# Side-chain replacements in an antibody Fv modelled against a YCII-related protein

Target, a YCII-related domain-containing protein, or possibly one domain of it: MSKFIVMYHARAPYMQMMQEMGATQEDMQAQMQAWMEWAGRCGDVLPEMGGPMVGNLKLTNAGSSASDRNVVGYSILEAENMAGAQAILEDHPHFKLDPSCEIEVHEVMNMPGQG

Starting Fv, heavy chain (HC) then light chain (LC): VH: QVQLQESGPGLVAPSQSLSITCTVSGFSPYNYMVNWVRQPPGKGLEWLGMIMFGIFFFYNSALKSRLSISKDNSKSQVFLKMNSLHTDDTARYYCARIDIKKTDYWGQGTTVTVSS VL: DIVLTQSPASLSASVGETVTITCRASGNPRKFFAWYQQKQGKSPQLLVYYGSKLADGVPSRFSGSGSGTQYSLKINSLQPDDFGSYYCQHQGASVTFGGGTKLEIK

Computed backbone of the complex, before any changes:
Amino acid sequence: MSKFIVMYHARAPYMQMMQEMGATQEDMQAQMQAWMEWAGRCGDVLPEMGGPMVGNLKLTNAGSSASDRNVVGYSILEAENMAGAQAILEDHPHFKLDPSCEIEVHEVMNMPGQG
Amino acid sequence: QVQLQESGPGLVAPSQSLSITCTVSGFSPYNYMVNWVRQPPGKGLEWLGMIMFGIFFFYNSALKSRLSISKDNSKSQVFLKMNSLHTDDTARYYCARIDIKKTDYWGQGTTVTVSS
Amino acid sequence: DIVLTQSPASLSASVGETVTITCRASGNPRKFFAWYQQKQGKSPQLLVYYGSKLADGVPSRFSGSGSGTQYSLKINSLQPDDFGSYYCQHQGASVTFGGGTKLEIK
């Protein structure tokens, strides 16, 4: 089993997108219910459901600026391989929120000396 | 260690507002659901609302016109405000981290009495 | 919102007996179903989550079961420490508690 970092991309943070769409409390509850249903299906292979993120900062040797990567949330998954991680993310509720919503997945390699 | 601690006014007059602070330690509210639950004397548990992932605010539909939940991440605090109090709002108020997987953490609660 | 109808409201039993508390949901909670114990003067404590999984430190004489809209908490070989109130709970976009069951020593 490997760990996978799941990064959720979108044009704006979740709260901003929902406000711009005029989302009602019922719409927000439906979205949260869909995430909880996905998380329930994952069970133990979702050690960290993660959370929404804001304030994307890019740092370089030349200084800092706002990041344009548009990462608005994350999760941590466990799967045998990338194909397994992809299957877990099929029909994920993030895809249904806005056309800009994308999921980026990275496999974590074991570091030397990690048991 | 995960801890939650409620701090509230104790006694409040009817028609006034209630404000309760939940101070949390040992976890980030961005990764969890922080809930408000109350229990009137001798009665059952009533969910009031929650903040999920630090940004989604949900409320008991019967009470939502009187409730607001907010946060201050720099102080690791979550706030409950309830307006237009009646004597039926007398209860012990809890904040709790309710996880969808395997464990919960509850504060010890704070008693609020609504009386003239 | 899912409504939870918990029964019985109160129950008297002796140490060593087996008791069952039931909870009916108005819709399918899809595993997001829990049981709580509350001793007098204390905060609620999680017993069972996902309908059937025991929380950390809960003795195996507690068991949750059920499917669809019908769920039960069974307590085998009651101990003195088991007397108190029990609540079923559903976690969705909103949280719902059952009305509670007061388990008293006979």

The site combines a methionine-rich helical surface, including M15, M18, M28, M32 and M36, with a loop running from G43 to P52. Unprefixed residues belong to the target; antibody residues carry HC or LC and are numbered sequentially along each chain. All structures and changes in binding are computed, and none is measured in the laboratory. Each round modifies the best design so far, called the parent.

## 1. HC N31Q and HC F53Q

We evaluate HC N31Q with HC F53Q, and predict weaker binding than the parent's. In the parent, HC N31 grazes G50, G51 and Y74, while the HC F53 ring in CDR-H2 rests on G51 and P52. The variant cannot be placed reliably, perhaps because glutamine covers this glycine-proline surface poorly.

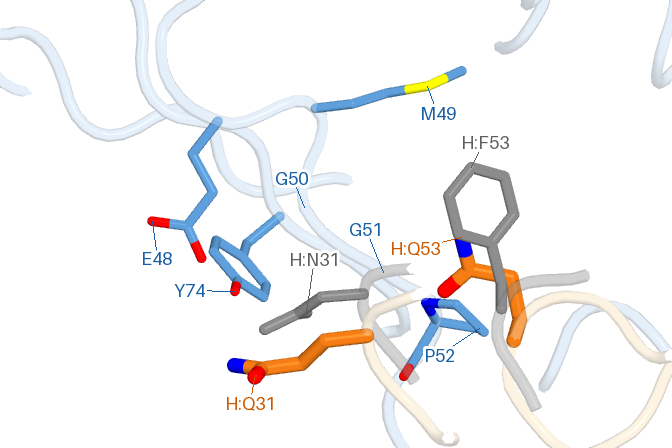
HC F53Q and HC N31Q, laid onto the parent's pose near G50, G51 and P52, with old side chains gray, new ones orange and target residues blue. Dashes in these pictures mark polar contacts in a single prediction; only those that persist from model to model count as bonds in the text.

## 2. HC F58N, HC Y59H and LC G92R

In our screen, HC F58N, HC Y59H and LC G92R are predicted to weaken binding. HC F58 lies against M28 and Q29, whereas the other positions only brush the target. No dependable pose emerges; losing nonpolar bulk at HC 58, or crowding LC 92 with arginine, could be responsible.

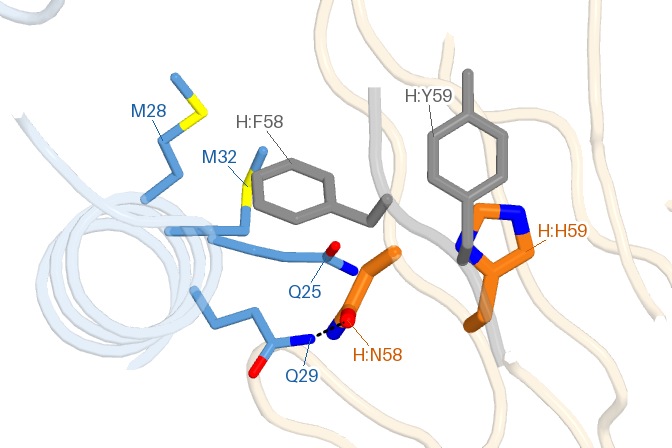
HC F58N and HC Y59H beside Q25, M28, Q29 and M32.

## 3. HC N31S, HC Y59Q and HC K101F

Against the parent, the HC N31S, HC Y59Q and HC K101F variant roughly ties on predicted affinity. The first two replacements give up marginal contacts. In CDR-H3, HC K101F trades hydrogen bonds to the G43 and L46 backbone for packing on A39, possibly an even exchange. The parent stands.

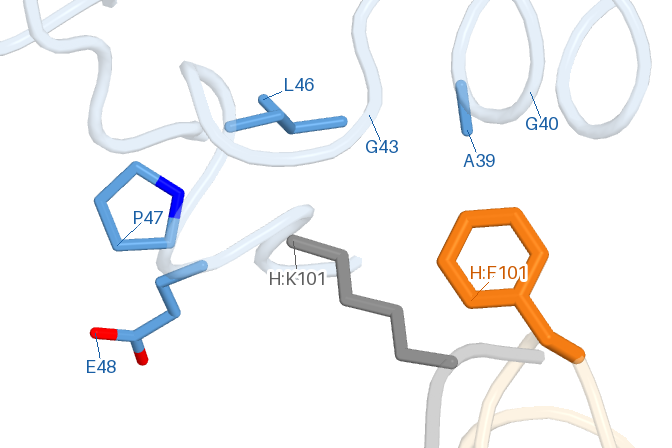
HC K101F near A39, G43 and L46.

## 4. HC M50K, HC F56Y and LC R30M

Once HC M50K, HC F56Y and LC R30M are introduced, the Fv is expected to bind more loosely. Its pose is uncertain. The replacements put a charge where HC M50 skims M32, add a hydroxyl where HC F56 meets M15 and M18, and remove a positive charge near E37. Any of these could be unfavorable.

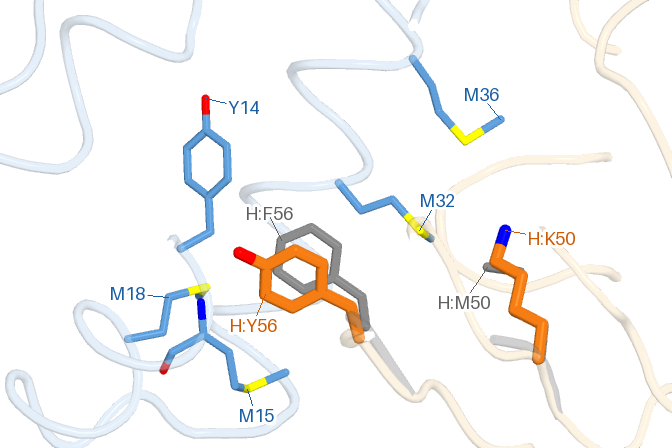
HC F56Y and HC M50K, laid onto the parent's pose near M15, M18 and M32.

## 5. HC F53W, HC K101I and LC R30K

The HC F53W, HC K101I and LC R30K variant, set against the parent, is a stronger predicted binder. The larger ring of HC W53 keeps G51 and P52 and also reaches W35 and M49. HC I101 exchanges the lysine's backbone hydrogen bonds for packing on A39. In CDR-L1, LC K30 forms a salt bridge with E37, which the arginine hardly reached. Wider nonpolar burial and charge pairing may both contribute, and all three replacements carry forward.

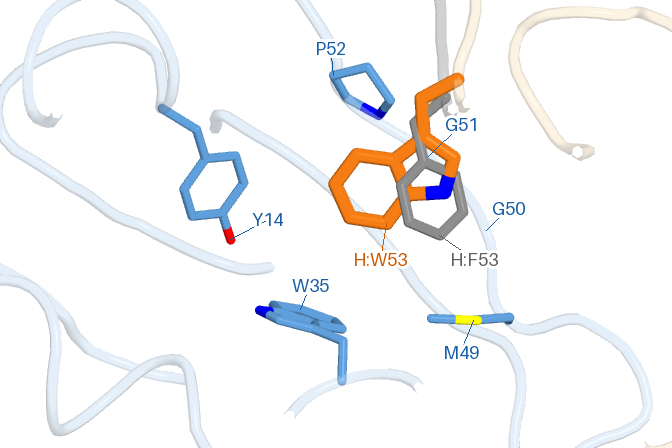
HC F53W among W35, M49, G51 and P52.

## 6. HC N31M, HC F56Y and HC F58Y

The likely effect of HC N31M, HC F56Y and HC F58Y is weaker binding. Methionine cannot reproduce the hydrogen bond HC N31 now makes to Y74, and the tyrosines add hydroxyls to rings that contact M15, Q29 and M32. The model finds no convincing pose. HC F56Y also features in round 4, making it a suspect.

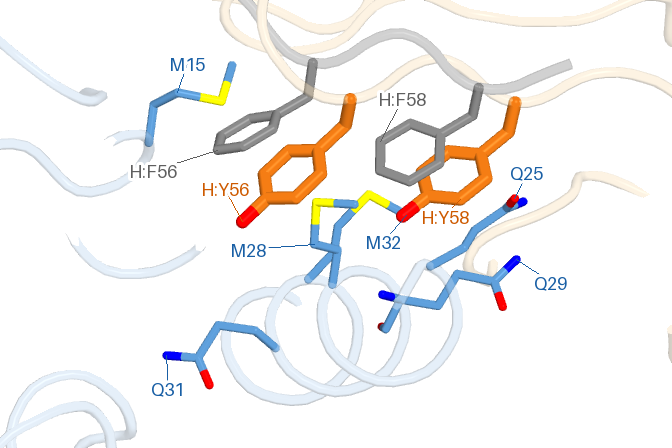
HC F56Y and HC F58Y near M15, M28, Q29 and M32.

## 7. HC F56G, HC K102H and LC G92E

We evaluate HC F56G, HC K102H and LC G92E, and the modelled binding is weaker. Glycine at HC 56 all but loses M15, and histidine gives up the packing and backbone hydrogen bond of HC K102 at P47. New contacts, LC E92 with Q33 and HC I55 with M15, apparently fail to compensate.

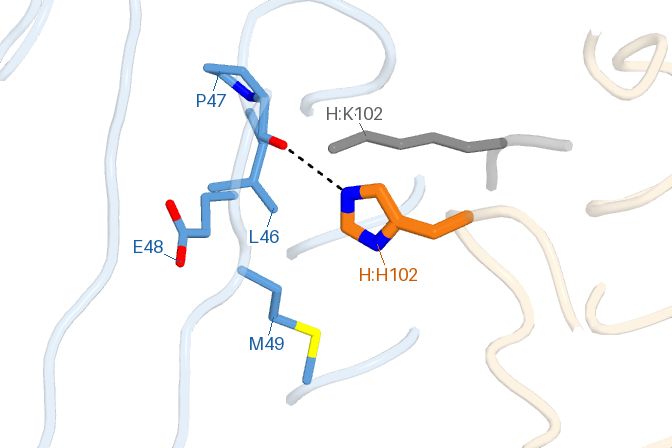
HC K102H beside L46, P47 and E48.

## 8. HC I100K and LC G92A

In our screen, HC I100K with LC G92A is predicted to strengthen binding greatly. HC I100 packed on M36; the lysine instead lies along L46 and M49 and hydrogen-bonds to the G43 and L46 backbone, as HC K101 once did. Its long nonpolar stem and terminal amine suit a loop offering hydrophobic side chains and backbone carbonyls.

Nearby, HC M52 picks up M36, HC W53 gains M32 and HC F58 gains Q25. LC A92, like the glycine, scarcely meets the target, so the lysine is the likelier cause, although it is not tested alone. Both replacements enter the parent.

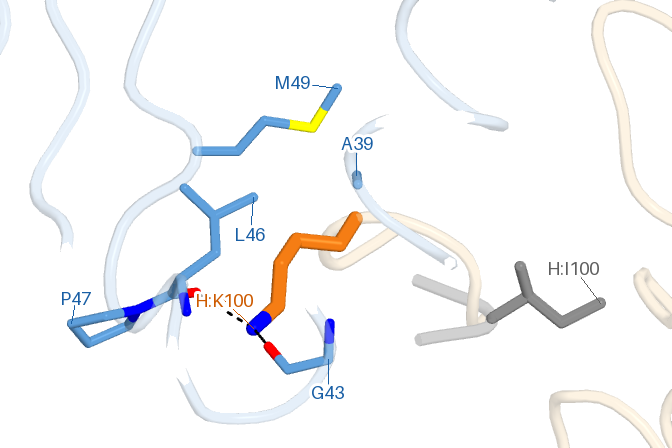
HC I100K near G43, L46 and M49, with the old binder laid onto the new pose.

## 9. HC F58M, LC Y50Q and LC A92S

Against the parent, the HC F58M, LC Y50Q and LC A92S variant is about level on predicted affinity. HC M58 retains Q29 and M32 but releases Q25 and M28. LC Q50 hydrogen-bonds to the backbone of G40, where tyrosine packed, and LC S92 remains peripheral. Gains and losses elsewhere seem to cancel, and the parent is retained.

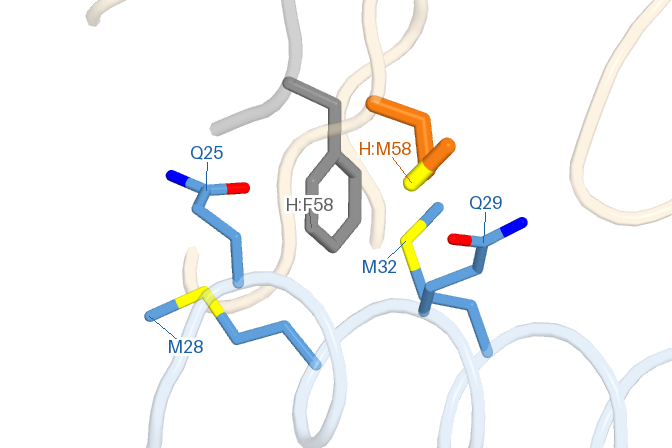
HC F58M beside Q25, M28, Q29 and M32.

## 10. LC K30R and LC F32Y

With LC K30R and LC F32Y in place, the Fv is expected to bind much as before. Arginine preserves the E37 salt bridge, suggesting that either basic residue serves here. LC Y32 keeps E37 but loses M36, and HC K100 loses G43 and M49, without evident cost. Neither replacement is kept.

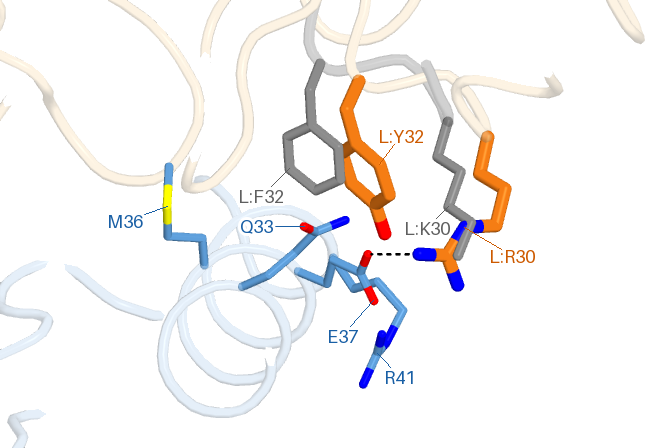
LC F32Y and LC K30R near M36 and E37.

## 11. HC F58Y, LC F32V and LC A92G

The HC F58Y, LC F32V and LC A92G variant, set against the parent, is a roughly equivalent predicted binder. HC Y58 loses Q25 but adds a hydrogen bond to the M28 backbone, and its acceptance here deepens the suspicion of HC F56Y in round 6. The shorter LC V32 gives up M36, which LC Q91 now contacts. Reverting LC 92 leaves its faint contacts intact, consistent with lysine driving round 8. The parent is unchanged.

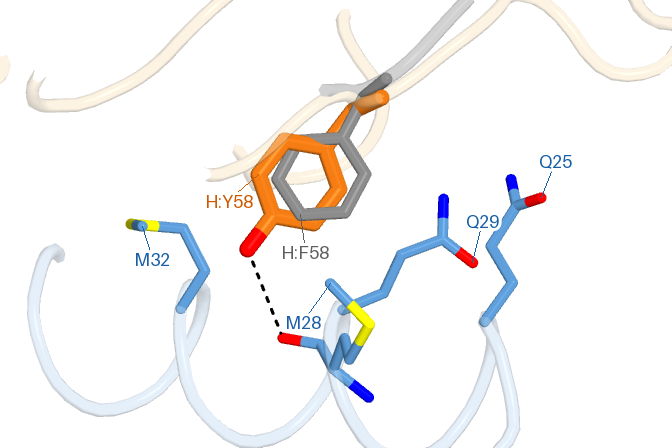
HC F58Y beside Q25, M28, Q29 and M32.

## 12. HC N31F, LC K30N and LC F32N

The likely effect of HC N31F, LC K30N and LC F32N is little change in binding. HC F31 turns glancing contacts into packing on G51 and Y74. This may offset the light chain, where the E37 salt bridge becomes a hydrogen bond and LC N32 largely withdraws from M36 and E37. The variant is set aside.

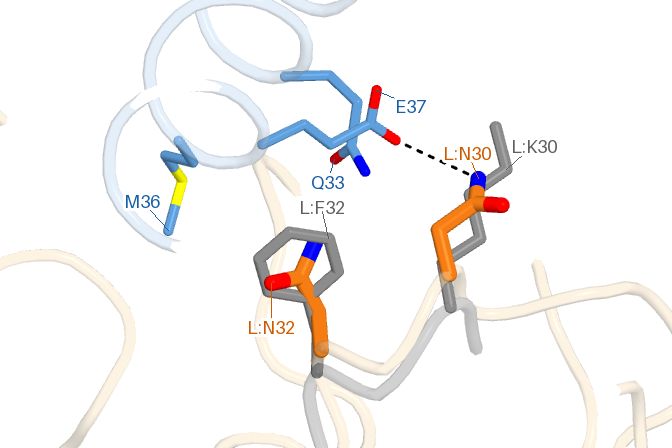
LC F32N and LC K30N near Q33, M36 and E37.

## 13. HC K100V and LC A93K

We evaluate HC K100V with LC A93K, and predict far weaker binding. Valine lacks the reach and amine with which HC K100 engages the target loop. In CDR-L3, LC A93 sits against Q29 and M32, with backbone hydrogen bonds to Q29 and Q33, probably leaving little room for lysine. Without a reliable pose, the two explanations cannot be separated.

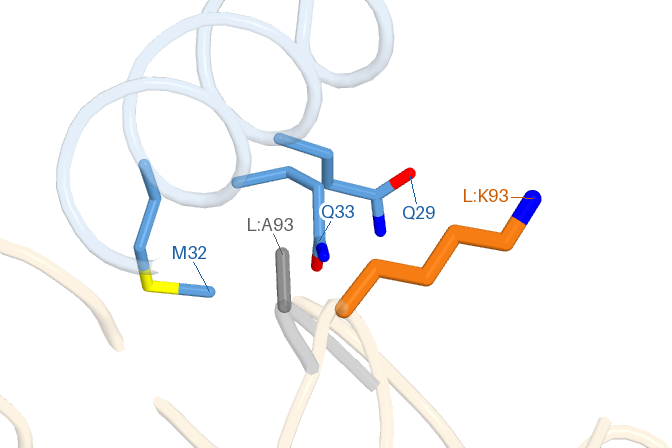
LC A93K beside Q29, M32 and Q33.

## 14. HC N31R, LC F32L and LC S94I

In our screen, HC N31R, LC F32L and LC S94I are predicted to strengthen binding. HC R31 replaces fleeting contacts with a salt bridge to E48. LC L32 preserves packing on M36 and E37, and LC I94 packs on Q29, which serine only grazed. These gains seem to outweigh the lost hydrogen bonds from HC K100 to G43 and LC A93 to Q29. The variant becomes the parent.

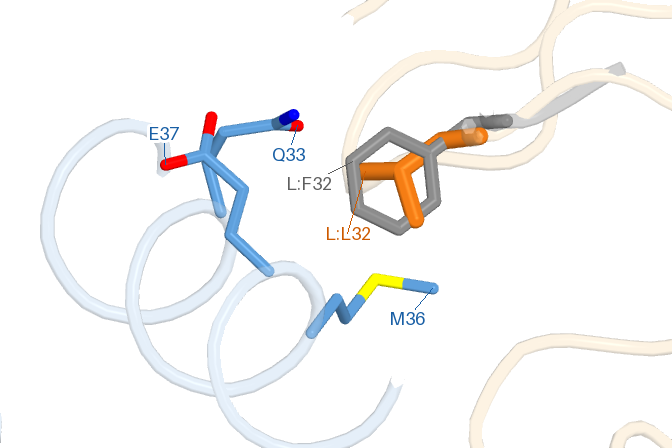
LC F32L beside Q33, M36 and E37.

## 15. HC F56H, LC L32V and LC I94T

Against the parent, the HC F56H, LC L32V and LC I94T variant loses on predicted affinity. HC H56 holds M15 but drops M18 and M32, LC V32 loses M36, and LC T94 nearly lets go of Q29. Since valine at LC 32 is tolerated in round 11, the more polar residues at HC 56 and LC 94 are the likelier causes.

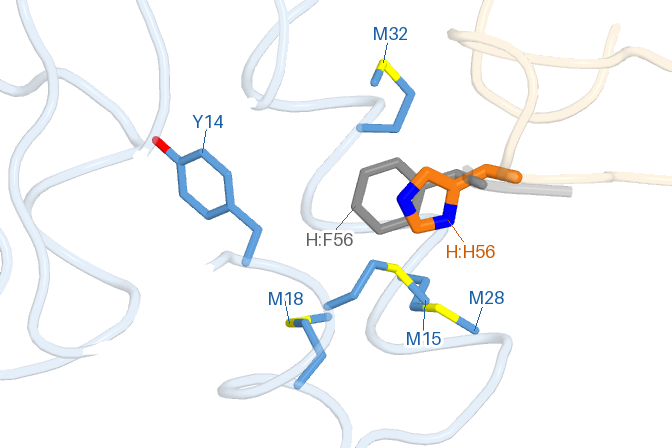
HC F56H near M15, M18 and M32.

## The resulting design

The best design comes from round 14 and has a confidently modelled interface, with predicted binding far stronger than at the start. It carries HC N31R, HC F53W, HC I100K, HC K101I, LC R30K, LC F32L, LC G92A and LC S94I.

Final sequence: VH: QVQLQESGPGLVAPSQSLSITCTVSGFSPYRYMVNWVRQPPGKGLEWLGMIMWGIFFFYNSALKSRLSISKDNSKSQVFLKMNSLHTDDTARYYCARIDKIKTDYWGQGTTVTVSS VL: DIVLTQSPASLSASVGETVTITCRASGNPKKLFAWYQQKQGKSPQLLVYYGSKLADGVPSRFSGSGSGTQYSLKINSLQPDDFGSYYCQHQAAIVTFGGGTKLEIK

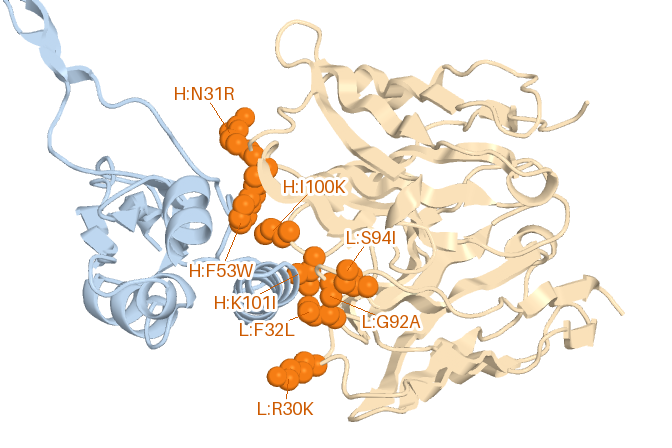
The final complex, with the target pale blue, the binder pale orange and side chains that differ from the start shown as orange spheres.

## What the target asks of a binder

Because the replacements come in groups, preferences at single positions remain inferences. The predictions favor a nonpolar CDR-H2 over the target's methionines: tryptophan at HC 53, spanning W35, M49 and P52; phenylalanine at HC 56, against M15, M18 and M32; and phenylalanine, tyrosine or methionine at HC 58. In CDR-H3, they favor lysine at HC 100, reaching the L46 backbone, beside isoleucine at HC 101.

Around this core, the favored design pairs HC R31 with E48 and LC K30 with E37, and places LC I94 on Q29. LC 32 is comparatively permissive, while LC 92 and LC 93 appear best kept small. The predictions caution against glutamine at HC 53, asparagine at HC 58, shortening the lysines at HC 100 and HC 102, and replacing HC F56, since every variant altered there is predicted to bind more weakly.